The target, an iron-dependent repressor from Halobacteria, has the sequence: MTGASHYLLVLYLAEQRGSPPISPGHVADAVDRSPAATTEMLQRLEADGYLTYEPYDGATLTAEGRATAEELSETYDTLSRFFQDVFGLEEYESEAMELAGTVSPTVVDRLASTLLADTDDPSEDTEQSLSSAQSDSR

The starting binder, a nanobody of 118 residues, has the sequence: QVQLVESGGGLVQAGGSLRLSCVVSGSDFSHSLAGWYRQAPGKQRELVAAIYASGLKLYVDSVKGRFTISKDNAKKTVYLQMNSLKPEDTADYFCNLRGLGDLTERVWGQGTQVTVSS

Modelled complex:
Amino acid sequence: MTGASHYLLVLYLAEQRGSPPISPGHVADAVDRSPAATTEMLQRLEADGYLTYEPYDGATLTAEGRATAEELSETYDTLSRFFQDVFGLEEYESEAMELAGTVSPTVVDRLASTLLADTDDPSEDTEQSLSSAQSDSR
Amino acid sequence: QVQLVESGGGLVQAGGSLRLSCVVSGSDFSHSLAGWYRQAPGKQRELVAAIYASGLKLYVDSVKGRFTISKDNAKKTVYLQMNSLKPEDTADYFCNLRGLGDLTERVWGQGTQVTVSS
């Protein structure tokens, strides 16, 4: 549940809104964990090379951490849109955040290609829409 | 149970080239994050290059322009083409695979030694 992926995604989104380092208090609030649990995970992620952590200033993603979080953010965006557009959930962002690190990449790719491919090209929607009536591959 | 088999290491003169291969079994290779890491004697293991499911590639600054990471999803193989090798590239090279849901639980191979003589 509250794994490394959630922390990296929180940091990535926070860096888009503000300047790193991202305070440990902000991270703790966003992942809904105690300060002690948050510090422990930030230190593990630093040891694994995903971020640098300064106890008084907070966390800054490394190049590896940022690239990994960018991959996660694509999954998060897909899940967000699915929960918003298909399920109509009001708290779609919270649900997408909860699942972004745990849902199979194959499932996410299928969601993007079959259920969310009704964008700017309406002439291509027919065959993909029928896959839900024919297949249990999702 | 994921298994990784590295190959392609060896002894090479400075300026030479090597191509490392990592064959993966037992995983969803096409959607996994793959990387090459290296560890010189007395040093910590460091990232050399990574390739993401999206196709995004990342290189450490010391190898940019000299090394190229690639993958072949059909063969479940990750490659590292190493050109213009320098003595400081001497290390054990390790392949790594991980999923987005288990970023701190990495699967490593046994490694392949690269030795670059001056």
């Amino acid at each position: 549940m509250t794994g490394a992926s959630h922390y990296l995604l929180v940091l990535y989104l926070a860096e888009q809104r503000g300047s790193p380092p991202i305070s440990p208090g902000h991270v703790a609030d966003a992942v809904d964990r105690s300060p002690a649990a948050t510090t422990e995970m930030l230190q593990r992620l630093e040891a694994d090379g995903y971020l640098t952590y300064e106890p008084y200033d907070g966390a800054t993603l490394t190049a590896e951490g940022r690239a990994t979080a960018e991959e996660l953010s694509e999954t998060y965006d897909t899940l967000s849109r699915f929960f918003q557009d298909v399920f109509g959930l009001e708290e779609y962002e919270s649900e997408a955040m909860e699942l972004a690190g745990t849902v199979s990449p194959t499932v996410v790719d299928r969601l993007a290609s079959t259920l969310l491919a009704d964008t700017d090209d309406p002439s291509e929607d027919t065959e993909q829409s029928l896959s839900s009536a024919q297949s249990d591959s999702r | 149970q994921v298994q990784l088999v590295e190959s392609g290491g060896g002894l090479v003169q400075a300026g030479g080239s090597l191509r490392l291969s990592c064959v993966v079994s037992g995983s969803d290779f096409s959607h996994s994050l793959a990387g090459w890491y290296r560890q010189a004697p007395g040093k910590q293991r460091e990232l050399v290059a990574a390739i993401y499911a999206s196709g995004l590639k990342l290189y450490v600054d010391s190898v940019k322009g000299r090394f190229t990471i690639s993958k072949d999803n059909a063969k479940k193989t990750v490659y590292l083409q190493m050109n213009s090798l320098k003595p400081e590239d001497t290390a054990d090279y390790f392949c790594n695979l991980r999923g987005l849901g288990d970023l701190t639980e990495r699967v490593w191979g046994q490694g392949t030694q690269v030795t670059v003589s001056s």

The site is largely helical. One stretch of the target presents the acidic Glu64 and Glu71 alongside Ala63, Ala67, Thr68 and Leu72, with Ala4, Ser5, Leu8, Tyr50, Pro105 and Thr106 nearby. The nanobody meets this surface with its binding loops, CDR1, CDR2 and CDR3, and with part of its framework. Its residues are numbered sequentially, without an antibody scheme. Every structure and every effect on binding described here is computed, not measured.

The first variant combines Tyr52Phe and Ala53Ser in CDR2, and the expectation is that the pair greatly weakens binding. In the starting design, Tyr52 lies against the target's Ala67, Thr68 and Glu71 and hydrogen-bonds to Thr68 and the backbone of Glu64, while the backbone of binder Ala53 bonds to Glu71. The variant cannot be placed reliably on the target. Removal of the tyrosine hydroxyl is a plausible cause, but the two edits cannot be separated.

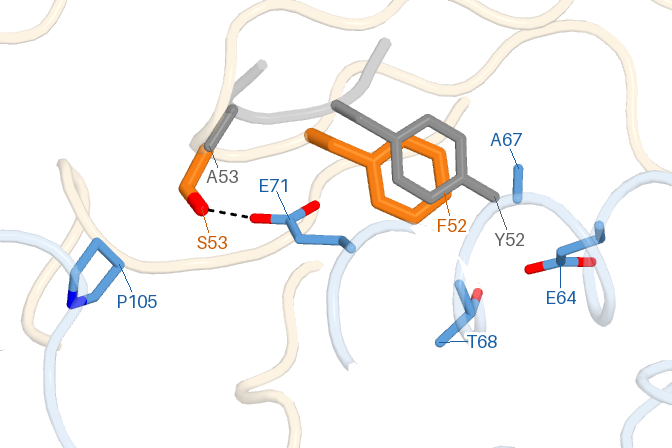
Tyr52Phe and Ala53Ser, with old side chains in gray, new ones in orange, and target residues including Glu64, Thr68 and Glu71 in blue. Here and below, any dashes link polar atoms that lie close in one sampled model; some don't hold up in repeat predictions, and the text doesn't count them.

The predicted effect of Leu56Arg with Leu103Ile on binding is positive. In CDR2, Leu56 rests on target Ala67, whereas arginine lies along Glu70 and forms salt bridges with Glu71 and Glu74. In CDR3, isoleucine keeps the packing on target Ala4, Leu8 and Tyr50 and the backbone hydrogen bond to Tyr50, exchanging Ser5 and Thr68 for Leu45. A long, positive side chain suits such an acidic helix, although neither edit can be credited alone. This variant becomes the current lead.

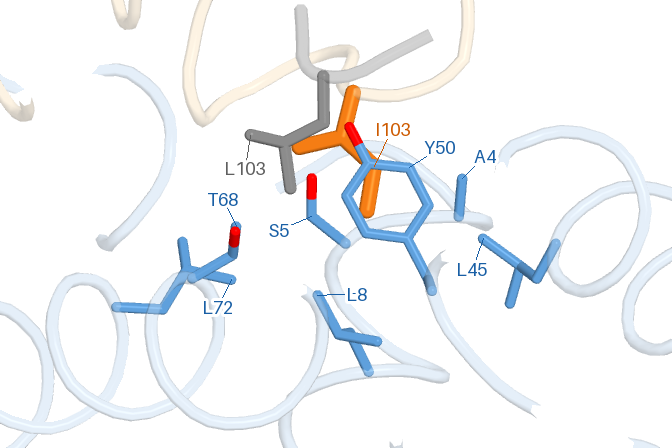
Leu103Ile among target residues including Ala4, Leu8, Leu45 and Tyr50.

Tyr52Glu is modelled as highly unfavorable for binding the target. In the current lead, the tyrosine covers target Ala67, Thr68 and Glu71 and hydrogen-bonds to Thr68; with glutamate, no dependable complex emerges. The edit removes a broad aromatic surface and probably brings a negative charge close to the target's own glutamates.

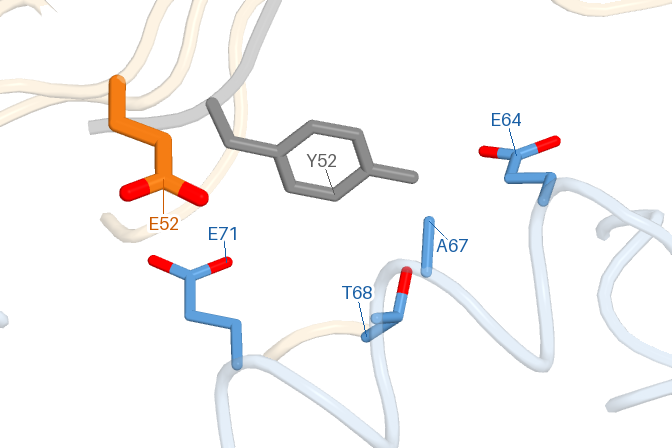
Tyr52Glu beside target Glu64, Ala67, Thr68 and Glu71.

For Ser54Leu with Thr104Asp, predicted binding is about steady. Ser54 hydrogen-bonds to target Glu71 through both backbone and side chain, while leucine, in a shifted pose, sits against Pro105, Thr106 and Asp109. Binder Thr104 bonds to target Arg44 and packs against it and Asp48, but aspartate only grazes the surface. Elsewhere, binder Arg98 trades its salt bridge with Glu64 for a hydrogen bond to Thr68. New contacts may offset the lost ones, and neither edit is kept.

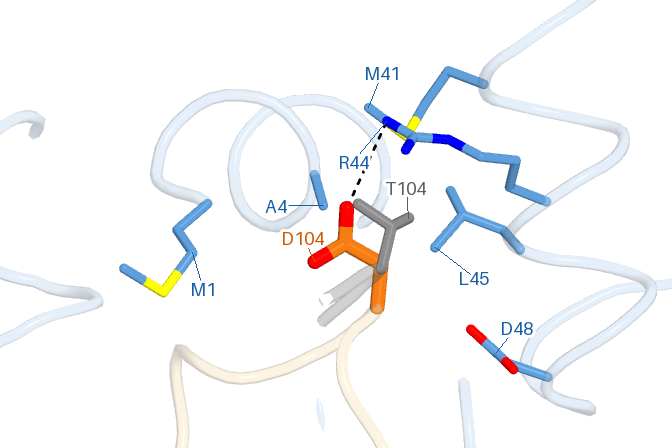
Thr104Asp near target residues including Ala4, Met41, Arg44 and Asp48.

Relative to the current lead, His31Phe with Gly101Lys weakens the computed association. In CDR1, His31 touches target Ser104 and Pro105 and hydrogen-bonds to Thr106, whereas phenylalanine finds no lasting partner. The binder's Gly101 shares a backbone hydrogen bond with the target's Gly101, which lysine replaces with packing against Thr102. The nanobody also shifts, losing backbone bonds to target Glu71 and Ser5. Either edit could be responsible.

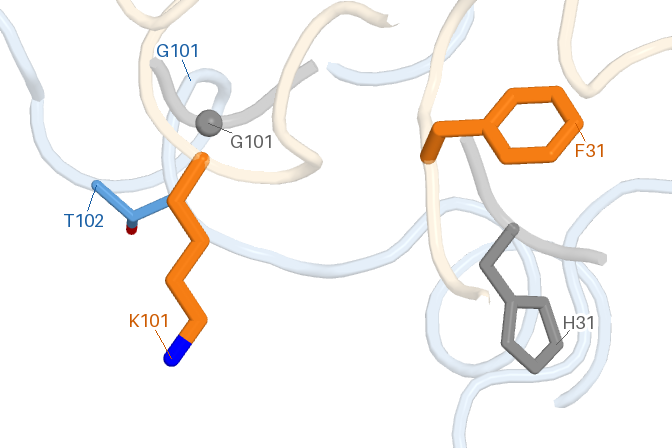
Gly101Lys and His31Phe with target Gly101 and Thr102, the old binder laid onto the new pose.

Ser54Asn is expected to weaken binding. Asparagine keeps the backbone bond to target Glu71 and packs against that residue, but its side chain now hydrogen-bonds to Glu74. Binder Arg56 loses its salt bridge with Glu71, which suggests that the larger amide disturbs the way its neighbor engages the acidic helix.

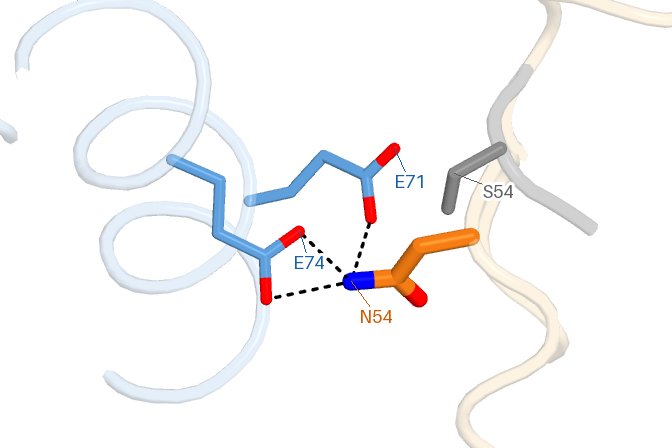
Ser54Asn beside target Glu71 and Glu74.

The modelled effect of Gly101Tyr on binding is positive. Where glycine offers only a backbone bond, the tyrosine settles against the target's Leu72, Gly101 and Pro105 and hydrogen-bonds to the backbone of Val103. It appears to fill a space between helix and loop that welcomes a ring with a polar tip. Among other adjustments, binder His31 gains a bond to target Asp109 and binder Glu105 a salt bridge with Arg44, while Tyr52 loses its bond to the Thr68 backbone. Gly101Tyr joins Leu56Arg and Leu103Ile in the current lead.

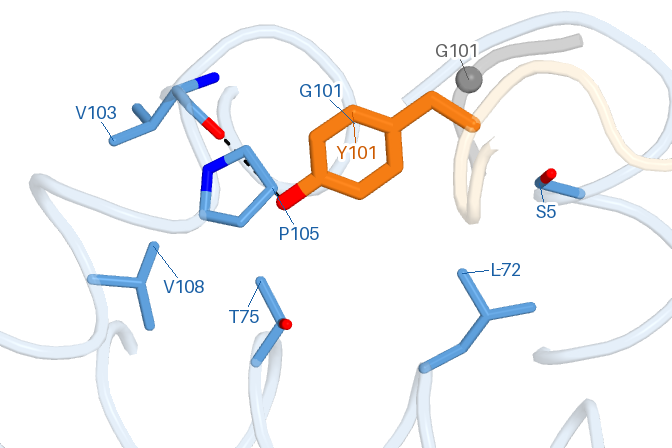
Gly101Tyr among target residues including Leu72, Gly101, Val103 and Pro105.

Pairing Ser54Asn with Leu100Gly is predicted to be very unfavorable. In the current lead, both positions engage target Glu71, Ser54 through hydrogen bonds and Leu100 through packing; the leucine also touches Leu72 and bonds to Ser5 through its backbone. The variant yields no trustworthy arrangement of the two proteins, so its contacts cannot show how the loss is divided.

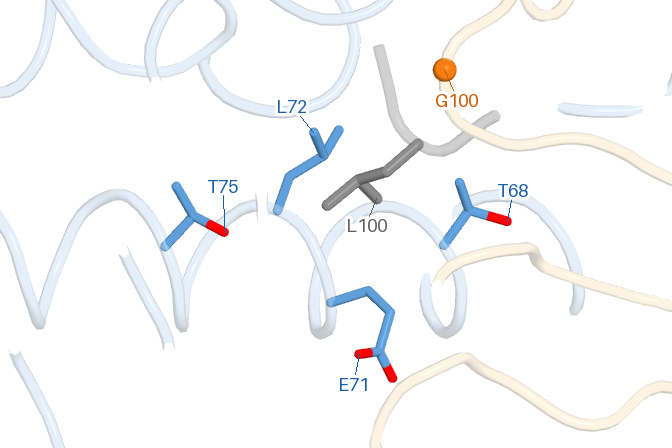
Leu100Gly with target Thr68, Glu71, Leu72 and Thr75, the variant laid onto the earlier design's pose.

For Leu100Gly alone, computed binding is much lower. Glycine retains neither the packing on target Glu71 and Leu72 nor the backbone bond to Ser5. The adjacent binder Tyr101 also loses its hold on Leu72, Val103 and Pro105, picking up Thr102. Leucine therefore seems both to supply hydrophobic contact and to brace CDR3, which a flexible glycine would do poorly.

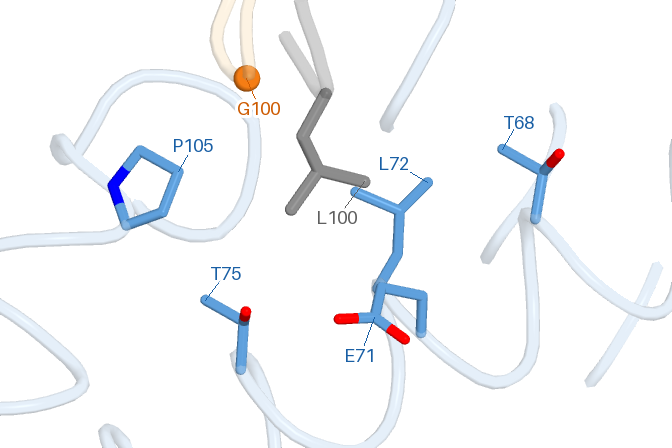
Leu100Gly near target Thr68, Glu71, Leu72, Thr75 and Pro105.

Relative to the current lead, Arg56Tyr weakens the predicted association. Arginine here forms salt bridges with target Glu70, Glu71 and Glu74, while tyrosine simply rests on Ala67, as the original leucine does. A regained backbone bond from binder Ala53 to Glu71 evidently does not compensate. This single edit supports the inference that charge matters more than bulk at position 56.

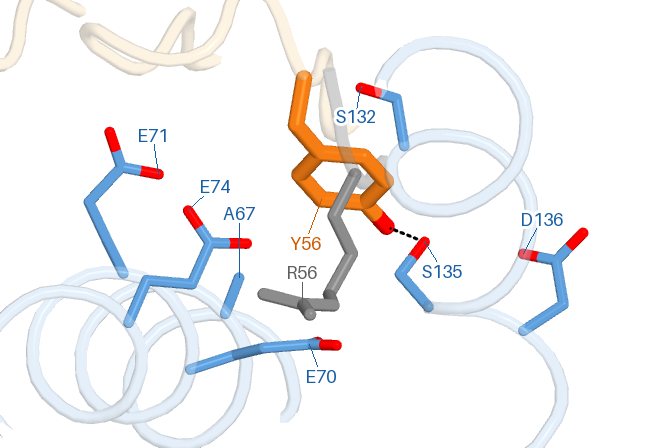
Arg56Tyr beside target residues including Ala67, Glu70, Glu71 and Glu74.

His31Phe on its own is expected to weaken binding sharply. Histidine lies against target Pro105 and Thr106 and hydrogen-bonds to Asp109, but phenylalanine again makes no persistent contact. Its ring has no nitrogen with which to bond, and the loss may loosen the wider interface: binder Arg98 gives up its salt bridge, and Ser54 and Leu100 their backbone bonds to the target.

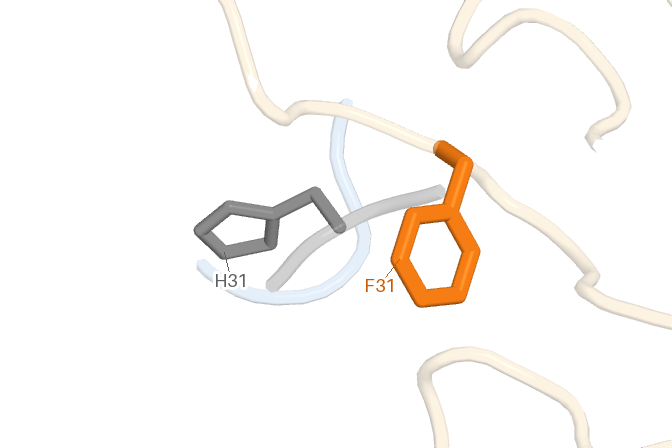
His31Phe, with the old binder laid onto the new pose and no target residue near enough to be drawn.

The computed effect of Ser54Asn, now in the presence of binder Tyr101, is strongly negative. As before, the side-chain hydrogen bond moves from target Glu71 to Glu74, and binder Arg56 loses its bridge to Glu71. This time the binder's Leu100 also loses its bond to Ser5, and Glu105 its bridge to Arg44, despite new contacts from Ala53 and Arg98. The recurrence suggests that asparagine fits poorly beside Arg56.

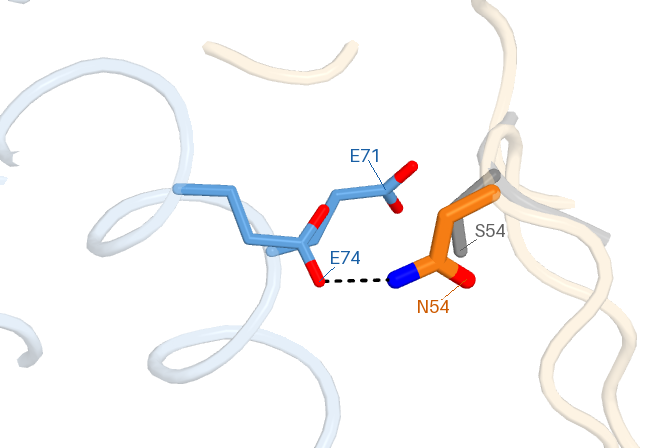
Ser54Asn with target Glu71 and Glu74.

Leu58Arg together with Thr104Asn is modelled as highly unfavorable for binding. Leu58 covers target Ala63 and Glu64, whereas arginine moves to Ala67 and forms a salt bridge with Glu70. Asparagine at 104 only brushes the target, giving up threonine's hydrogen bond to Arg44. Binder Glu105 loses its bridge to that arginine, and Tyr52 its bond to Thr68. The edits cannot be judged separately, but an added salt bridge does not guarantee a better design.

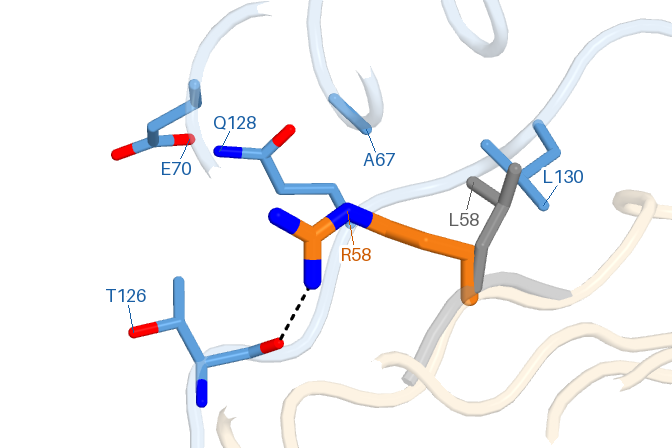
Leu58Arg near target residues including Ala67 and Glu70, the old binder laid onto the new pose.

For Arg98Trp, predicted binding is far lower. In CDR3, Arg98 hydrogen-bonds to target Tyr50 and pairs with Glu64. The tryptophan variant has no reliable bound structure, so the explanation rests on chemistry: a rigid, neutral indole cannot form the salt bridge and may not fit where the slender arginine does.

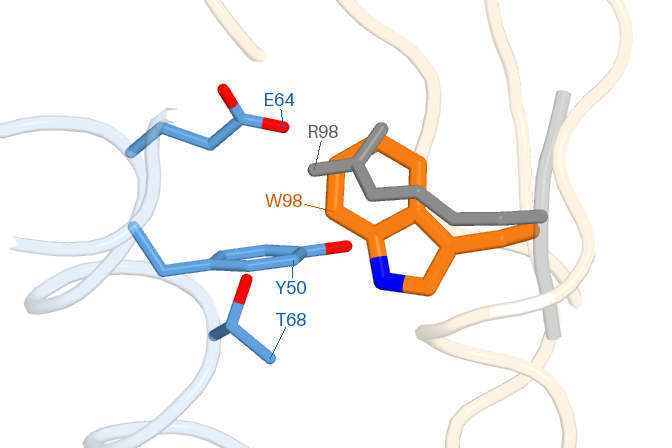
Arg98Trp beside target Tyr50, Glu64 and Thr68.

Relative to the current lead, Tyr52Phe with Tyr101Phe greatly weakens the modelled association. Phe52 still covers target Ala67, Thr68 and Glu71 but lacks the hydrogen bond to Thr68. Phe101 stays on target Leu72 and Gly101, exchanges Pro105 for Thr75 and Ala100, and lacks the bond to Val103. Binder Arg56 also loses its bridge to Glu74. Since both rings remain packed, at least one of the hydroxyls appears important, although this variant cannot say which.

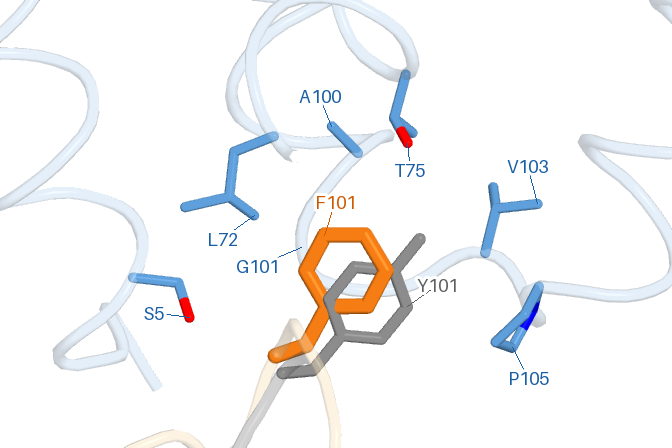
Tyr101Phe among target residues including Leu72, Thr75, Ala100, Val103 and Pro105.

The best design overall carries Leu56Arg, Gly101Tyr and Leu103Ile. It is predicted to bind far better than the starting nanobody, with moderate confidence in the modelled interface.

Its sequence is: QVQLVESGGGLVQAGGSLRLSCVVSGSDFSHSLAGWYRQAPGKQRELVAAIYASGRKLYVDSVKGRFTISKDNAKKTVYLQMNSLKPEDTADYFCNLRGLYDITERVWGQGTQVTVSS

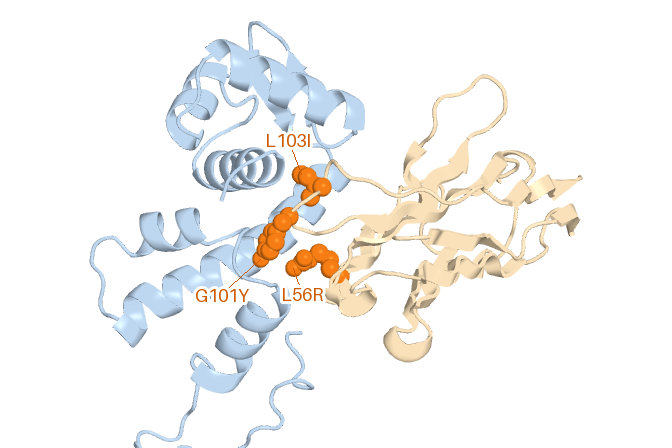
The final complex, with the target in pale blue, the binder in pale orange, and the side chains from Leu56Arg, Gly101Tyr and Leu103Ile as orange spheres.

The predictions favor a binder that meets this target's acidic helix with well-placed positive charges: Arg56 facing Glu70, Glu71 and Glu74, and Arg98 facing Glu64, where the unedited binder Arg106 also forms a salt bridge. They favor rings that can both pack and hydrogen-bond, with Tyr52 at target Thr68, Tyr101 between Leu72 and the Val103 loop, and His31 by Pro105 and Asp109. Aliphatic side chains complete the interface, most clearly Leu100 against target Glu71 and Leu72. The binder's Leu58 and Ile103, like Thr104 at target Arg44, are supported only by variants with paired edits. Serine suits position 54, although leucine is tolerated alongside Thr104Asp in a shifted pose.

On the binder, the predictions argue against glutamate at 52, asparagine at 54, phenylalanine at 31 and glycine at 100. They also disfavor exchanging Arg56 or Arg98 for a neutral aromatic residue, and stripping the hydroxyls from Tyr52 and Tyr101 together.